Substitutions in a nanobody designed against a bacterial DUF6883 protein

The target is a bacterial DUF6883 domain-containing protein, and the sequence used may represent just one domain of it. The site spans helices, strands and loops, and mixes hydrophobic side chains with charged ones.

Target sequence: MQLPNASAAIVDRAKLTDYCLNPEHPRGRHKARVFAAVLGLGPADADMLQRALIEAAQDYEAVPTGTNAFGELYTIDFPLSGPRGRATIRSNWIAPRGEKRPRFVTCYLREAESSTRLS

Starting nanobody (VHH, 118 residues): EVQLVESGGGLVQPGGSLTLSCAASGSTSIIDTMAWYRQAPGKKRELVAGIYRDGGATYMDSVKGRFTISRDNAKNSVYLQMNSLRAEDTAVYYCAAGSLGELGPDYWGQGTLVTVSS

Backbone model:
Amino acid sequence: MQLPNASAAIVDRAKLTDYCLNPEHPRGRHKARVFAAVLGLGPADADMLQRALIEAAQDYEAVPTGTNAFGELYTIDFPLSGPRGRATIRSNWIAPRGEKRPRFVTCYLREAESSTRLS
Amino acid sequence: EVQLVESGGGLVQPGGSLTLSCAASGSTSIIDTMAWYRQAPGKKRELVAGIYRDGGATYMDSVKGRFTISRDNAKNSVYLQMNSLRAEDTAVYYCAAGSLGELGPDYWGQGTLVTVSS
């Protein structure tokens, strides 16, 4: 299915710069280091990743994964190419209760099938 | 790590108002969402209202129009203005915070009791 109200999706840039692409984040650094190693993406690439996520929300299938207290949960998998390679990105989204606009939560490389082993 | 401290609970008559406050300290830069949950005796803990960094808010249906959540990012604080209080709003209210990249809360306050009784 399509993410509800996908054209109005919110992708908070801070989630990309401070978490997903931040190699120094206490909880997200392993995911961020995979982005750097496999795709060559770091915090300076946040605008490109933001645009890719906004496009993916509109262009790729959203799979419902359940609900929590804040709303309905979805995953969207999409391909992404960077300077070092290509990968499938898994992105997590929420459609909050009482709010029309879906919100990006986090993303990470789902599979590194076409890339060099790095860990 | 994040510590949350609630205040503002108390006894109030039906139709009355209270404001709950919660201050976050510690590693506050990792906080994305802040929220108020409540738990009445014998019931499951439930989300009352939540608020994102950008001010986007969500409310449970039974409190819409009566409660307002707000946040002051500079003070790392979240507030719950509760108006038109009813007996069924009686509960322990918990402040909660969720980290960037997480789907739900991973930090909790100790709770503040709100009693709505004539």

Every structure and every effect on binding described here is computed rather than measured. Residues are numbered sequentially along each chain, not by an antibody scheme.

All three complementarity-determining regions (CDRs) of the starting binder meet the target. Binder Asp32 in CDR1 pairs with target Lys15, and Asp54 in CDR2 with target Arg103. Binder Tyr52, Thr58 and framework Leu47 gather around target Phe70. In CDR3, Leu100 lies against target Lys15 and Tyr19, Leu103 covers target Leu73 and Val105, and binder Ser99, Asp106 and Tyr107 make polar contacts with target Arg27. Each mutant is made from and compared with the parent sequence, meaning the best design so far.

1. D54E and Y59W in CDR2, with L103H in CDR3, give a much poorer predicted binder. In the parent sequence, binder Asp54 pairs with target Arg103, binder Leu103 covers a hydrophobic patch, and binder Tyr59 has no stable contact. The mutant cannot be placed reliably on the target, so its contacts offer no explanation.

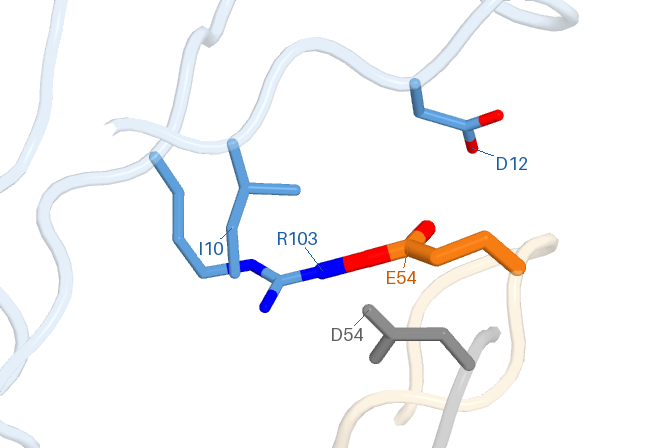
D54E is shown with target Ile10, Asp12 and Arg103, with the old side chain in gray, the new one in orange and target residues in blue. Only one of the repeated predictions is pictured each time, with dashes for its possible hydrogen bonds; the discussion ignores those that don't recur across predictions.

2. With A35L in CDR1 and Y59W in CDR2, predicted affinity decreases. Binder Leu35 and Pro105 now rest on target Phe70, while Trp59 only grazes target Arg97. Binder Tyr52 and Thr58 lose the Phe70 ring, and Leu103 loses its backbone hydrogen bond to target Asn68. The new packing may displace more useful contacts.

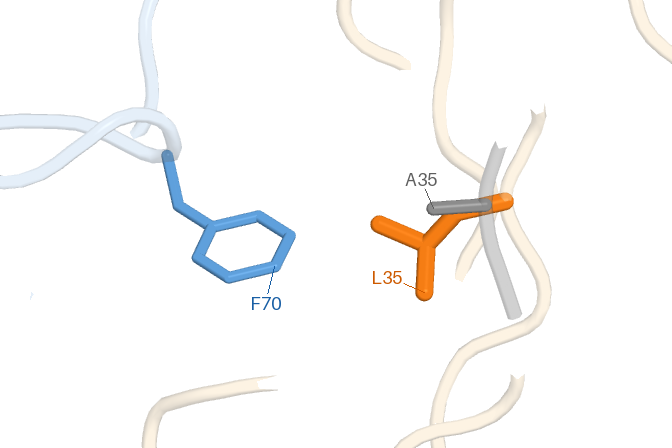
A35L is shown beside target Phe70.

3. L103R alone, in CDR3, is predicted to be deleterious. The binder's leucine covers target Leu73 and Val105, whereas the arginine leaves that patch and lies near the like charge of target Arg27. The binder shifts, and its Ser99 loses a hydrogen bond to that target residue. This suggests that a nonpolar side chain suits the position better than a cation.

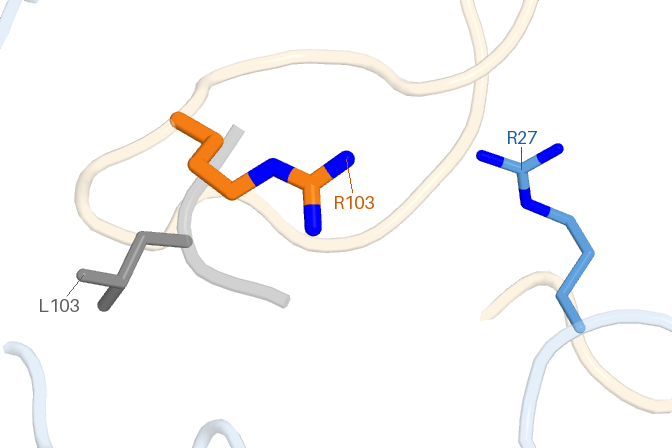
L103R is shown with target Arg27, the old binder superimposed on the new pose.

4. The CDR3 substitutions S99G, G104E and D106Q together increase predicted affinity. Binder positions 99 and 106 give up their hydrogen bond and salt bridge to target Arg27, but binder Glu102 takes over as its ionic partner. The new Glu104 only brushes target Asn68. The loop may settle more favorably, although no single substitution can be credited. This mutant becomes the parent sequence.

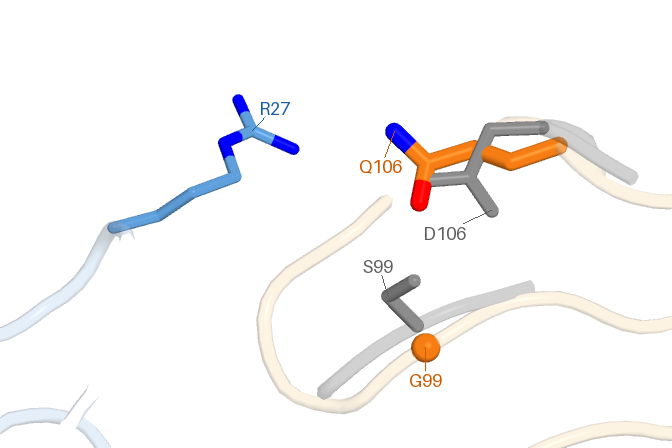
D106Q and S99G are shown with target Arg27.

5. When Y52T and A57K are made in CDR2, the modelled interface deteriorates sharply. Threonine cannot reproduce the tyrosine's packing against target Pro96 and Arg103. Hydrogen bonds also disappear between the backbone of binder position 57 and target Glu99, and between binder Thr58 and the backbone of target Arg97. Lost packing and lost hydrogen bonds may both contribute.

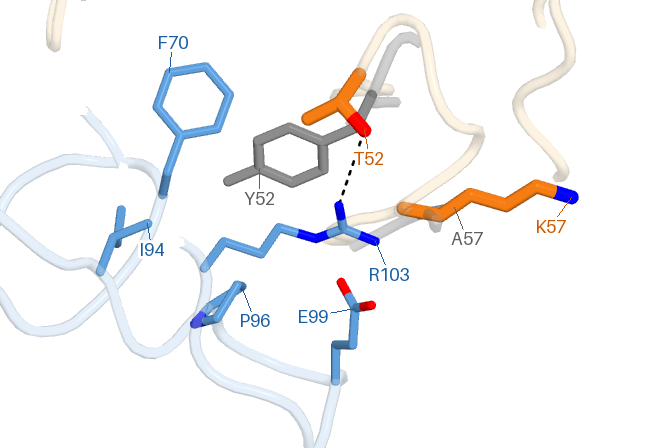
Y52T and A57K appear with target Phe70, Pro96, Glu99 and Arg103.

6. D32E in CDR1, with G50N and G56R in CDR2, is predicted to be very harmful. The substitutions lengthen the partner of target Lys15 and replace glycines that lie near target Phe70 and near target Glu99 and Arg103, respectively. Crowding is conceivable, but without a dependable model of the complex the cause remains unknown.

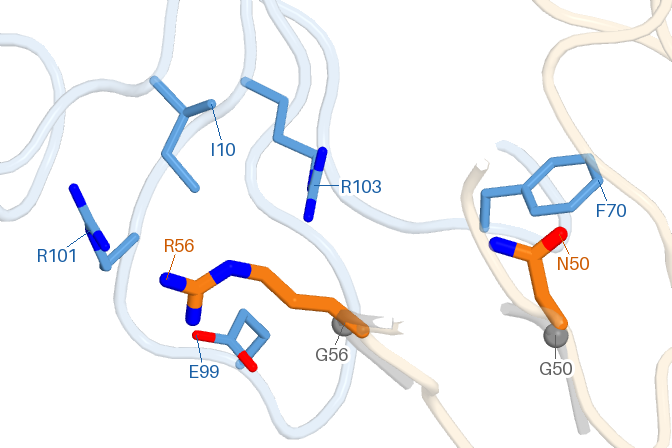
G56R and G50N appear with target Phe70, Glu99, Arg101 and Arg103.

7. E102Y and Q106W, both in CDR3, make a poorer predicted binder. Both rings find partners: Tyr102 meets target Leu73 and Val105, and Trp106 meets target Tyr19, His25 and Arg27. However, the salt bridge from binder Glu102 to target Arg27 is gone, as is the backbone hydrogen bond from binder Leu103 to target Asn68. The added aromatic surface apparently fails to compensate.

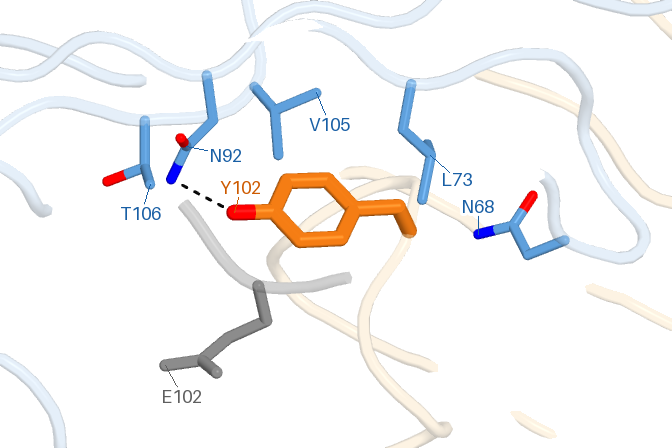
E102Y is shown with target Asn68, Leu73 and Val105, the old binder superimposed on the new pose.

8. With D54A and G56S in CDR2 and E104Q in CDR3, predicted affinity decreases greatly. Alanine removes the charge that pairs with target Arg103, while the other two positions make only marginal contact in the parent sequence. No reliable binding mode emerges, so the loss cannot be traced to any one substitution.

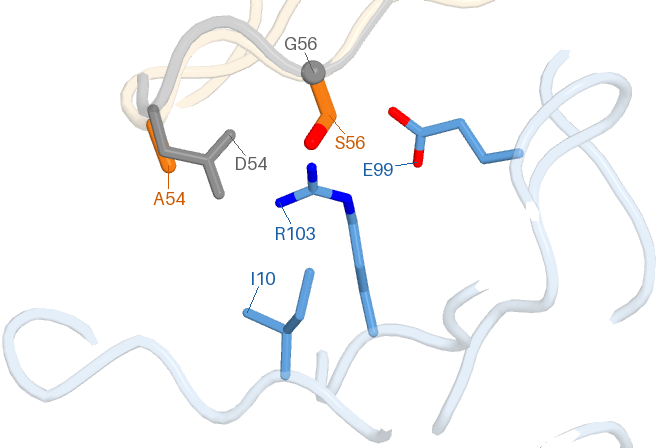
G56S and D54A are shown with target Ile10, Glu99 and Arg103, the mutant superimposed on the earlier pose.

9. G98M alone, in CDR3, is predicted to be beneficial. The glycine has no consistent contact, whereas methionine reaches target Phe70. Binder Thr33 also gains contact with that ring, and binder Leu100 extends its packing to target Asp18. A flexible, nonpolar side chain probably fills unused space beside the phenylalanine. Met98 is carried forward in the parent sequence.

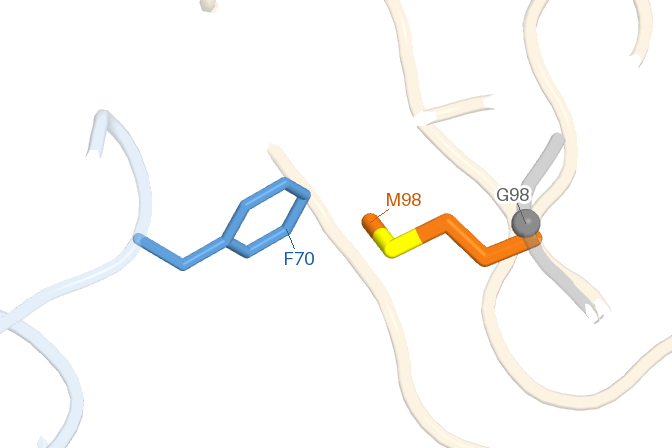
G98M is shown beside target Phe70.

10. The CDR2 pair Y52A and G56W decreases predicted affinity. Binder Trp56 takes over the packing against target Pro96 and Arg103 that the shortened position 52 gives up. The same target residues are thus covered from another position, which suggests that the placement of the ring matters, or that the binder's Gly56 is itself useful.

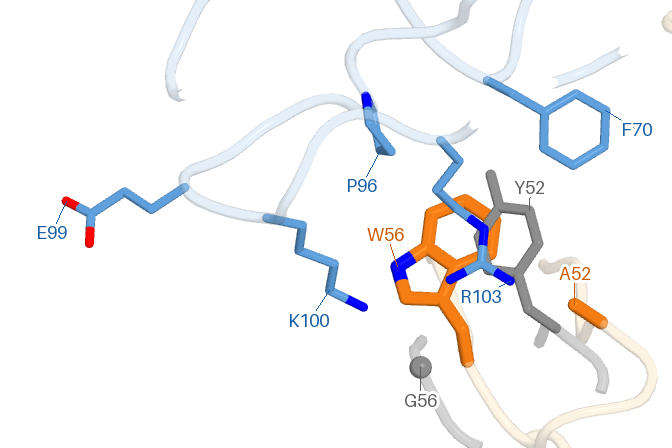
G56W and Y52A appear with target Phe70, Pro96, Glu99 and Arg103.

11. D32T in CDR1, with Y52R and D54E in CDR2, is predicted to be strongly deleterious. Binder Arg52 forms a salt bridge with target Glu99 but lies against the like-charged target Arg103. The earlier salt bridges to target Lys15 and Arg103 vanish, binder Glu54 approaches the acidic target Asp12, and binder Thr58 loses its packing and hydrogen bond. Poorly matched charges are a plausible cause.

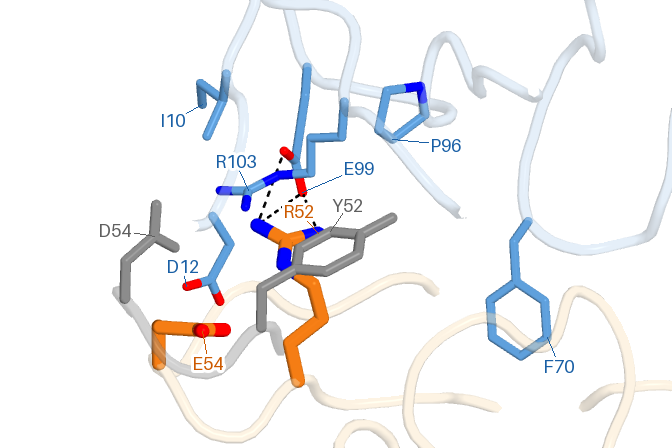
Y52R and D54E appear with target Asp12, Pro96, Glu99 and Arg103.

12. With G50F alone, in CDR2, the modelled interface deteriorates. The new ring presses on target Phe70, which the glycine scarcely reaches, and binder Pro105 joins it. Binder Thr33 and Thr58, however, lose contact with the same residue. Bulk here seems to compete with side chains already surrounding the target ring.

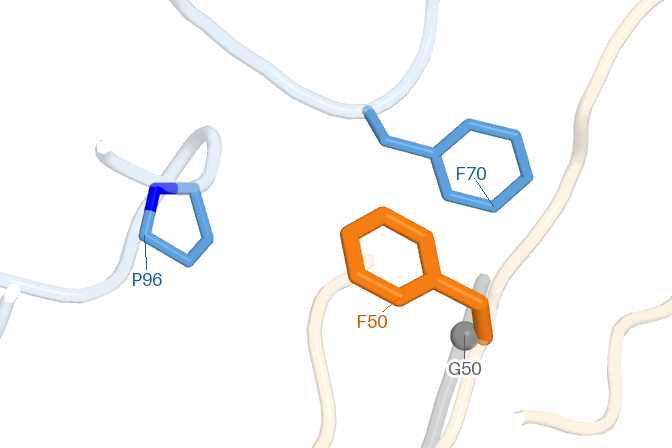
G50F is shown with target Phe70 and Pro96.

13. T33I, G56A and E102G, one in each CDR, are together predicted to be harmful. Binder Ile33 and Ala56 keep much the same contacts as their predecessors. Gly102 gives up both packing and a salt bridge with target Arg27, although binder Gln106 gains a hydrogen bond there. Packing on target Pro96 and Lys15 also diminishes. Uncovering target Arg27 may matter, but this mutant does not isolate that effect.

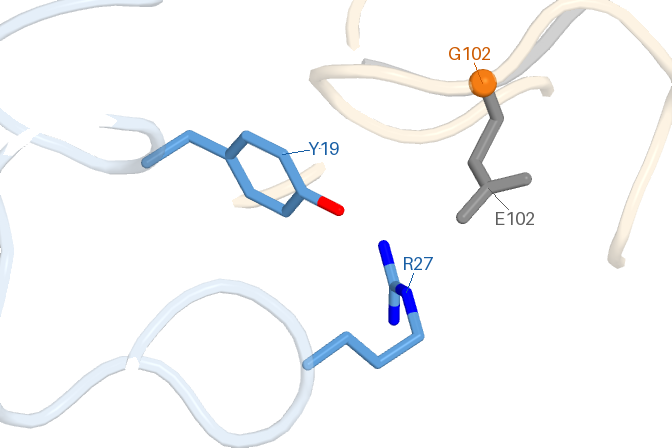
E102G is shown with target Tyr19 and Arg27.

14. G50A combined with T58N, both in CDR2, yields a poorer predicted binder. Asparagine retains neither the threonine's packing on target Phe70 nor its hydrogen bond to the backbone of target Arg97. Binder Ala50 and Pro105 meet target Phe70 while binder Thr33 leaves it. This echoes G50F, so either substitution could contribute.

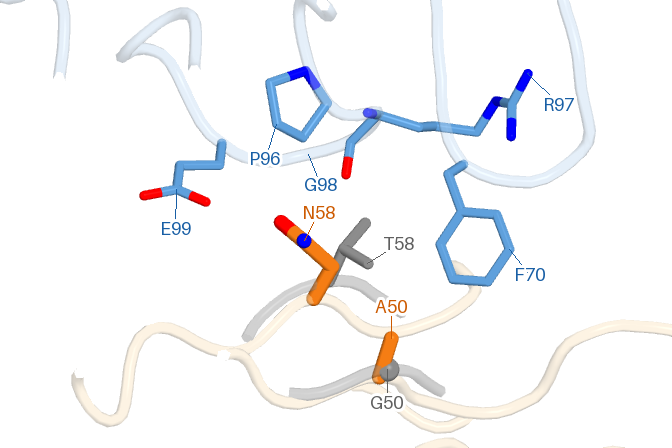
T58N and G50A appear with target Phe70, Pro96, Arg97, Gly98 and Glu99.

15. After R53W in CDR2 and L100S in CDR3, predicted affinity decreases. Tryptophan lies against target Asp12, which the arginine only skims. Serine keeps contact with target Tyr19 and makes a backbone hydrogen bond to target Arg27, but loses the leucine's packing on target Lys15 and Asp18. Reduced coverage of this helical surface is a reasonable explanation.

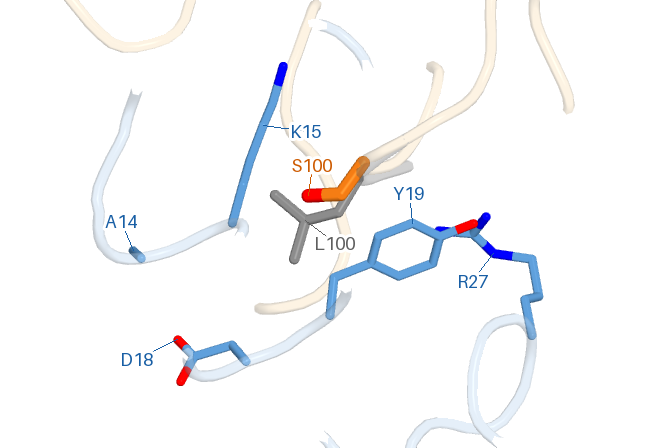
L100S is shown with target Lys15, Asp18, Tyr19 and Arg27.

16. G50V, R53M and D54W, all in CDR2, cause the modelled interface to deteriorate severely. They add bulk near target Phe70 and remove two charges from the binder loop, including the partner of target Arg103. The mutant's placement is too uncertain to show which change matters.

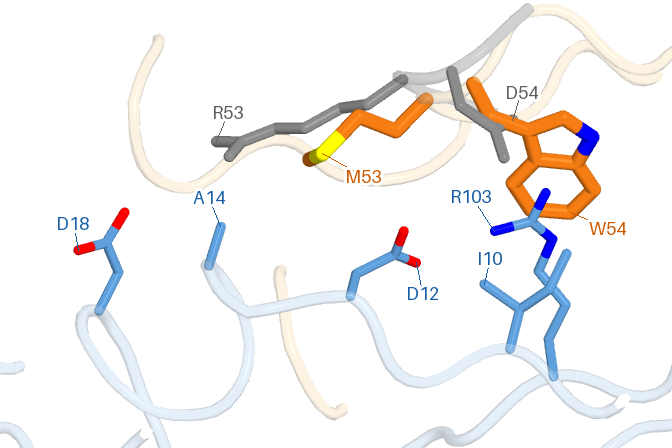
D54W and R53M appear with target Ile10, Asp12, Ala14 and Arg103.

17. M98E and L103W in CDR3 produce a far poorer predicted binder. Tryptophan preserves the leucine's contacts with target Asn68, Leu73 and Val105 and adds target Asn92. Glutamate hardly reaches target Phe70, where the methionine packs. Placing a carboxylate in this hydrophobic neighborhood is probably costly, although strain from the large tryptophan cannot be excluded.

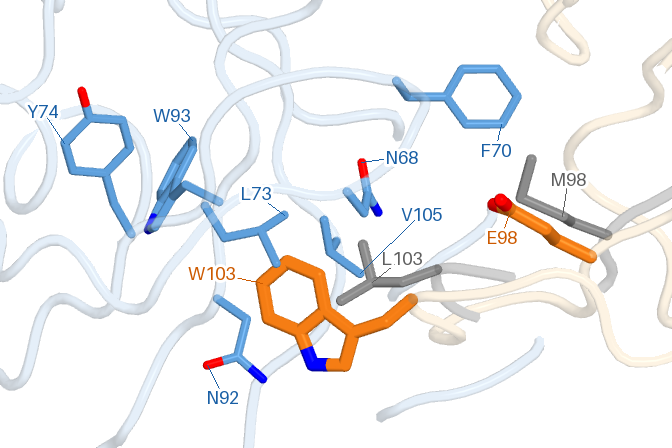
L103W and M98E appear with target Asn68, Phe70, Leu73, Asn92 and Val105.

18. D54L alone, in CDR2, is predicted to be roughly neutral. The salt bridge to target Arg103 gives way to packing against target Asp12, which now pairs with binder Arg53. The backbones of binder Gly55 and Ala57 gain hydrogen bonds to target Arg103 and Glu99, respectively. Gains and losses appear to balance, and the parent sequence is unchanged.

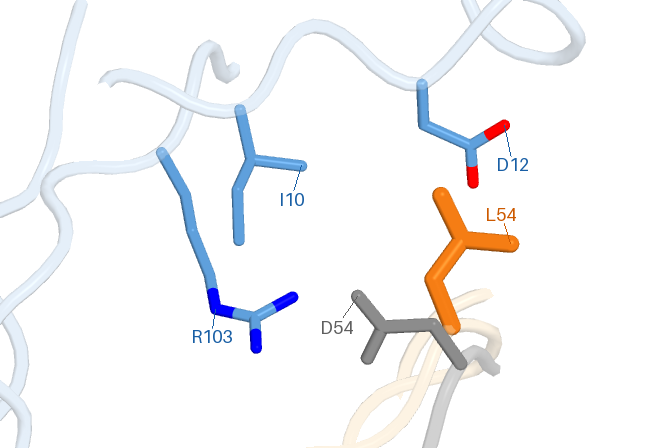
D54L is shown with target Ile10, Asp12 and Arg103.

19. When D54L in CDR2 is combined with E102L in CDR3, predicted affinity increases greatly. CDR2 rearranges its contacts much as in mutant 18, while binder Leu102 lies against target Arg27 without the glutamate's salt bridge. Because D54L alone is about neutral, the gain points to E102L, at least in this background. Leucine may cover the arginine's hydrocarbon stem without the cost of stripping water from a carboxylate. Both substitutions are kept.

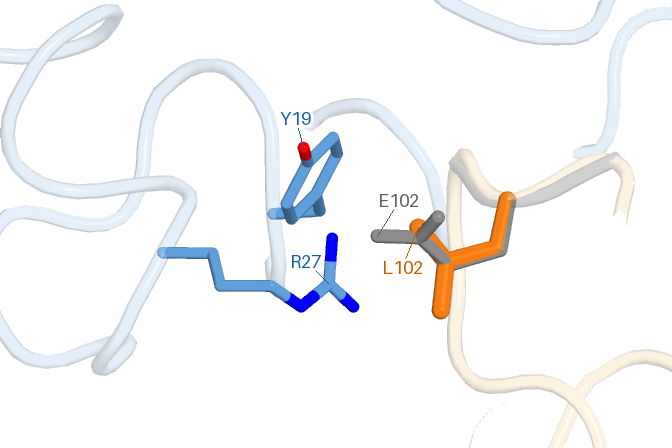
E102L is shown with target Tyr19 and Arg27.

Mutant 19 is the best design overall. It carries D54L, G98M, S99G, E102L, G104E and D106Q, its interface is modelled with confidence, and it is a far better predicted binder than the starting nanobody.

Final sequence: EVQLVESGGGLVQPGGSLTLSCAASGSTSIIDTMAWYRQAPGKKRELVAGIYRLGGATYMDSVKGRFTISRDNAKNSVYLQMNSLRAEDTAVYYCAAMGLGLLEPQYWGQGTLVTVSS

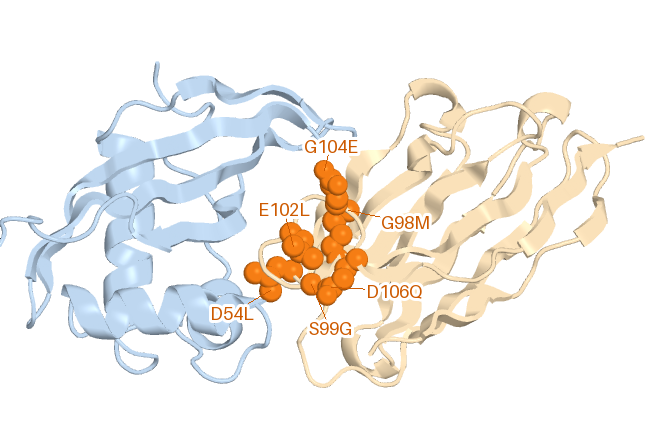
The final complex is shown with the target in pale blue, the binder in pale orange and side chains that differ from the start as orange spheres.

For this target, the predictions favor a CDR3 rich in medium-sized nonpolar side chains. Binder Met98 meets target Phe70, Leu100 covers target Lys15, Asp18 and Tyr19, Leu102 lies against target Arg27, and Leu103 covers target Leu73 and Val105 while its backbone bonds to target Asn68. The evidence is most direct for binder positions 98, 102 and 103.

Elsewhere, the predictions favor keeping binder Thr33, Leu47 and Thr58 around target Phe70, an aromatic ring at position 52 against target Pro96 and Arg103, and Asp32 opposite target Lys15. These preferences rest on modelled contacts or combined substitutions and are less certain. Binder position 54 accepts either aspartate, which pairs with target Arg103, or leucine, with which binder Arg53 pairs with target Asp12.

The predictions disfavor arginine at binder position 103 and a bulky replacement for Gly50, and probably also a charge at position 98 or small side chains at positions 52 and 100. They do not consistently reward extra aromatic rings or salt bridges. They favor packing that fills available space while leaving the neighboring contacts in place.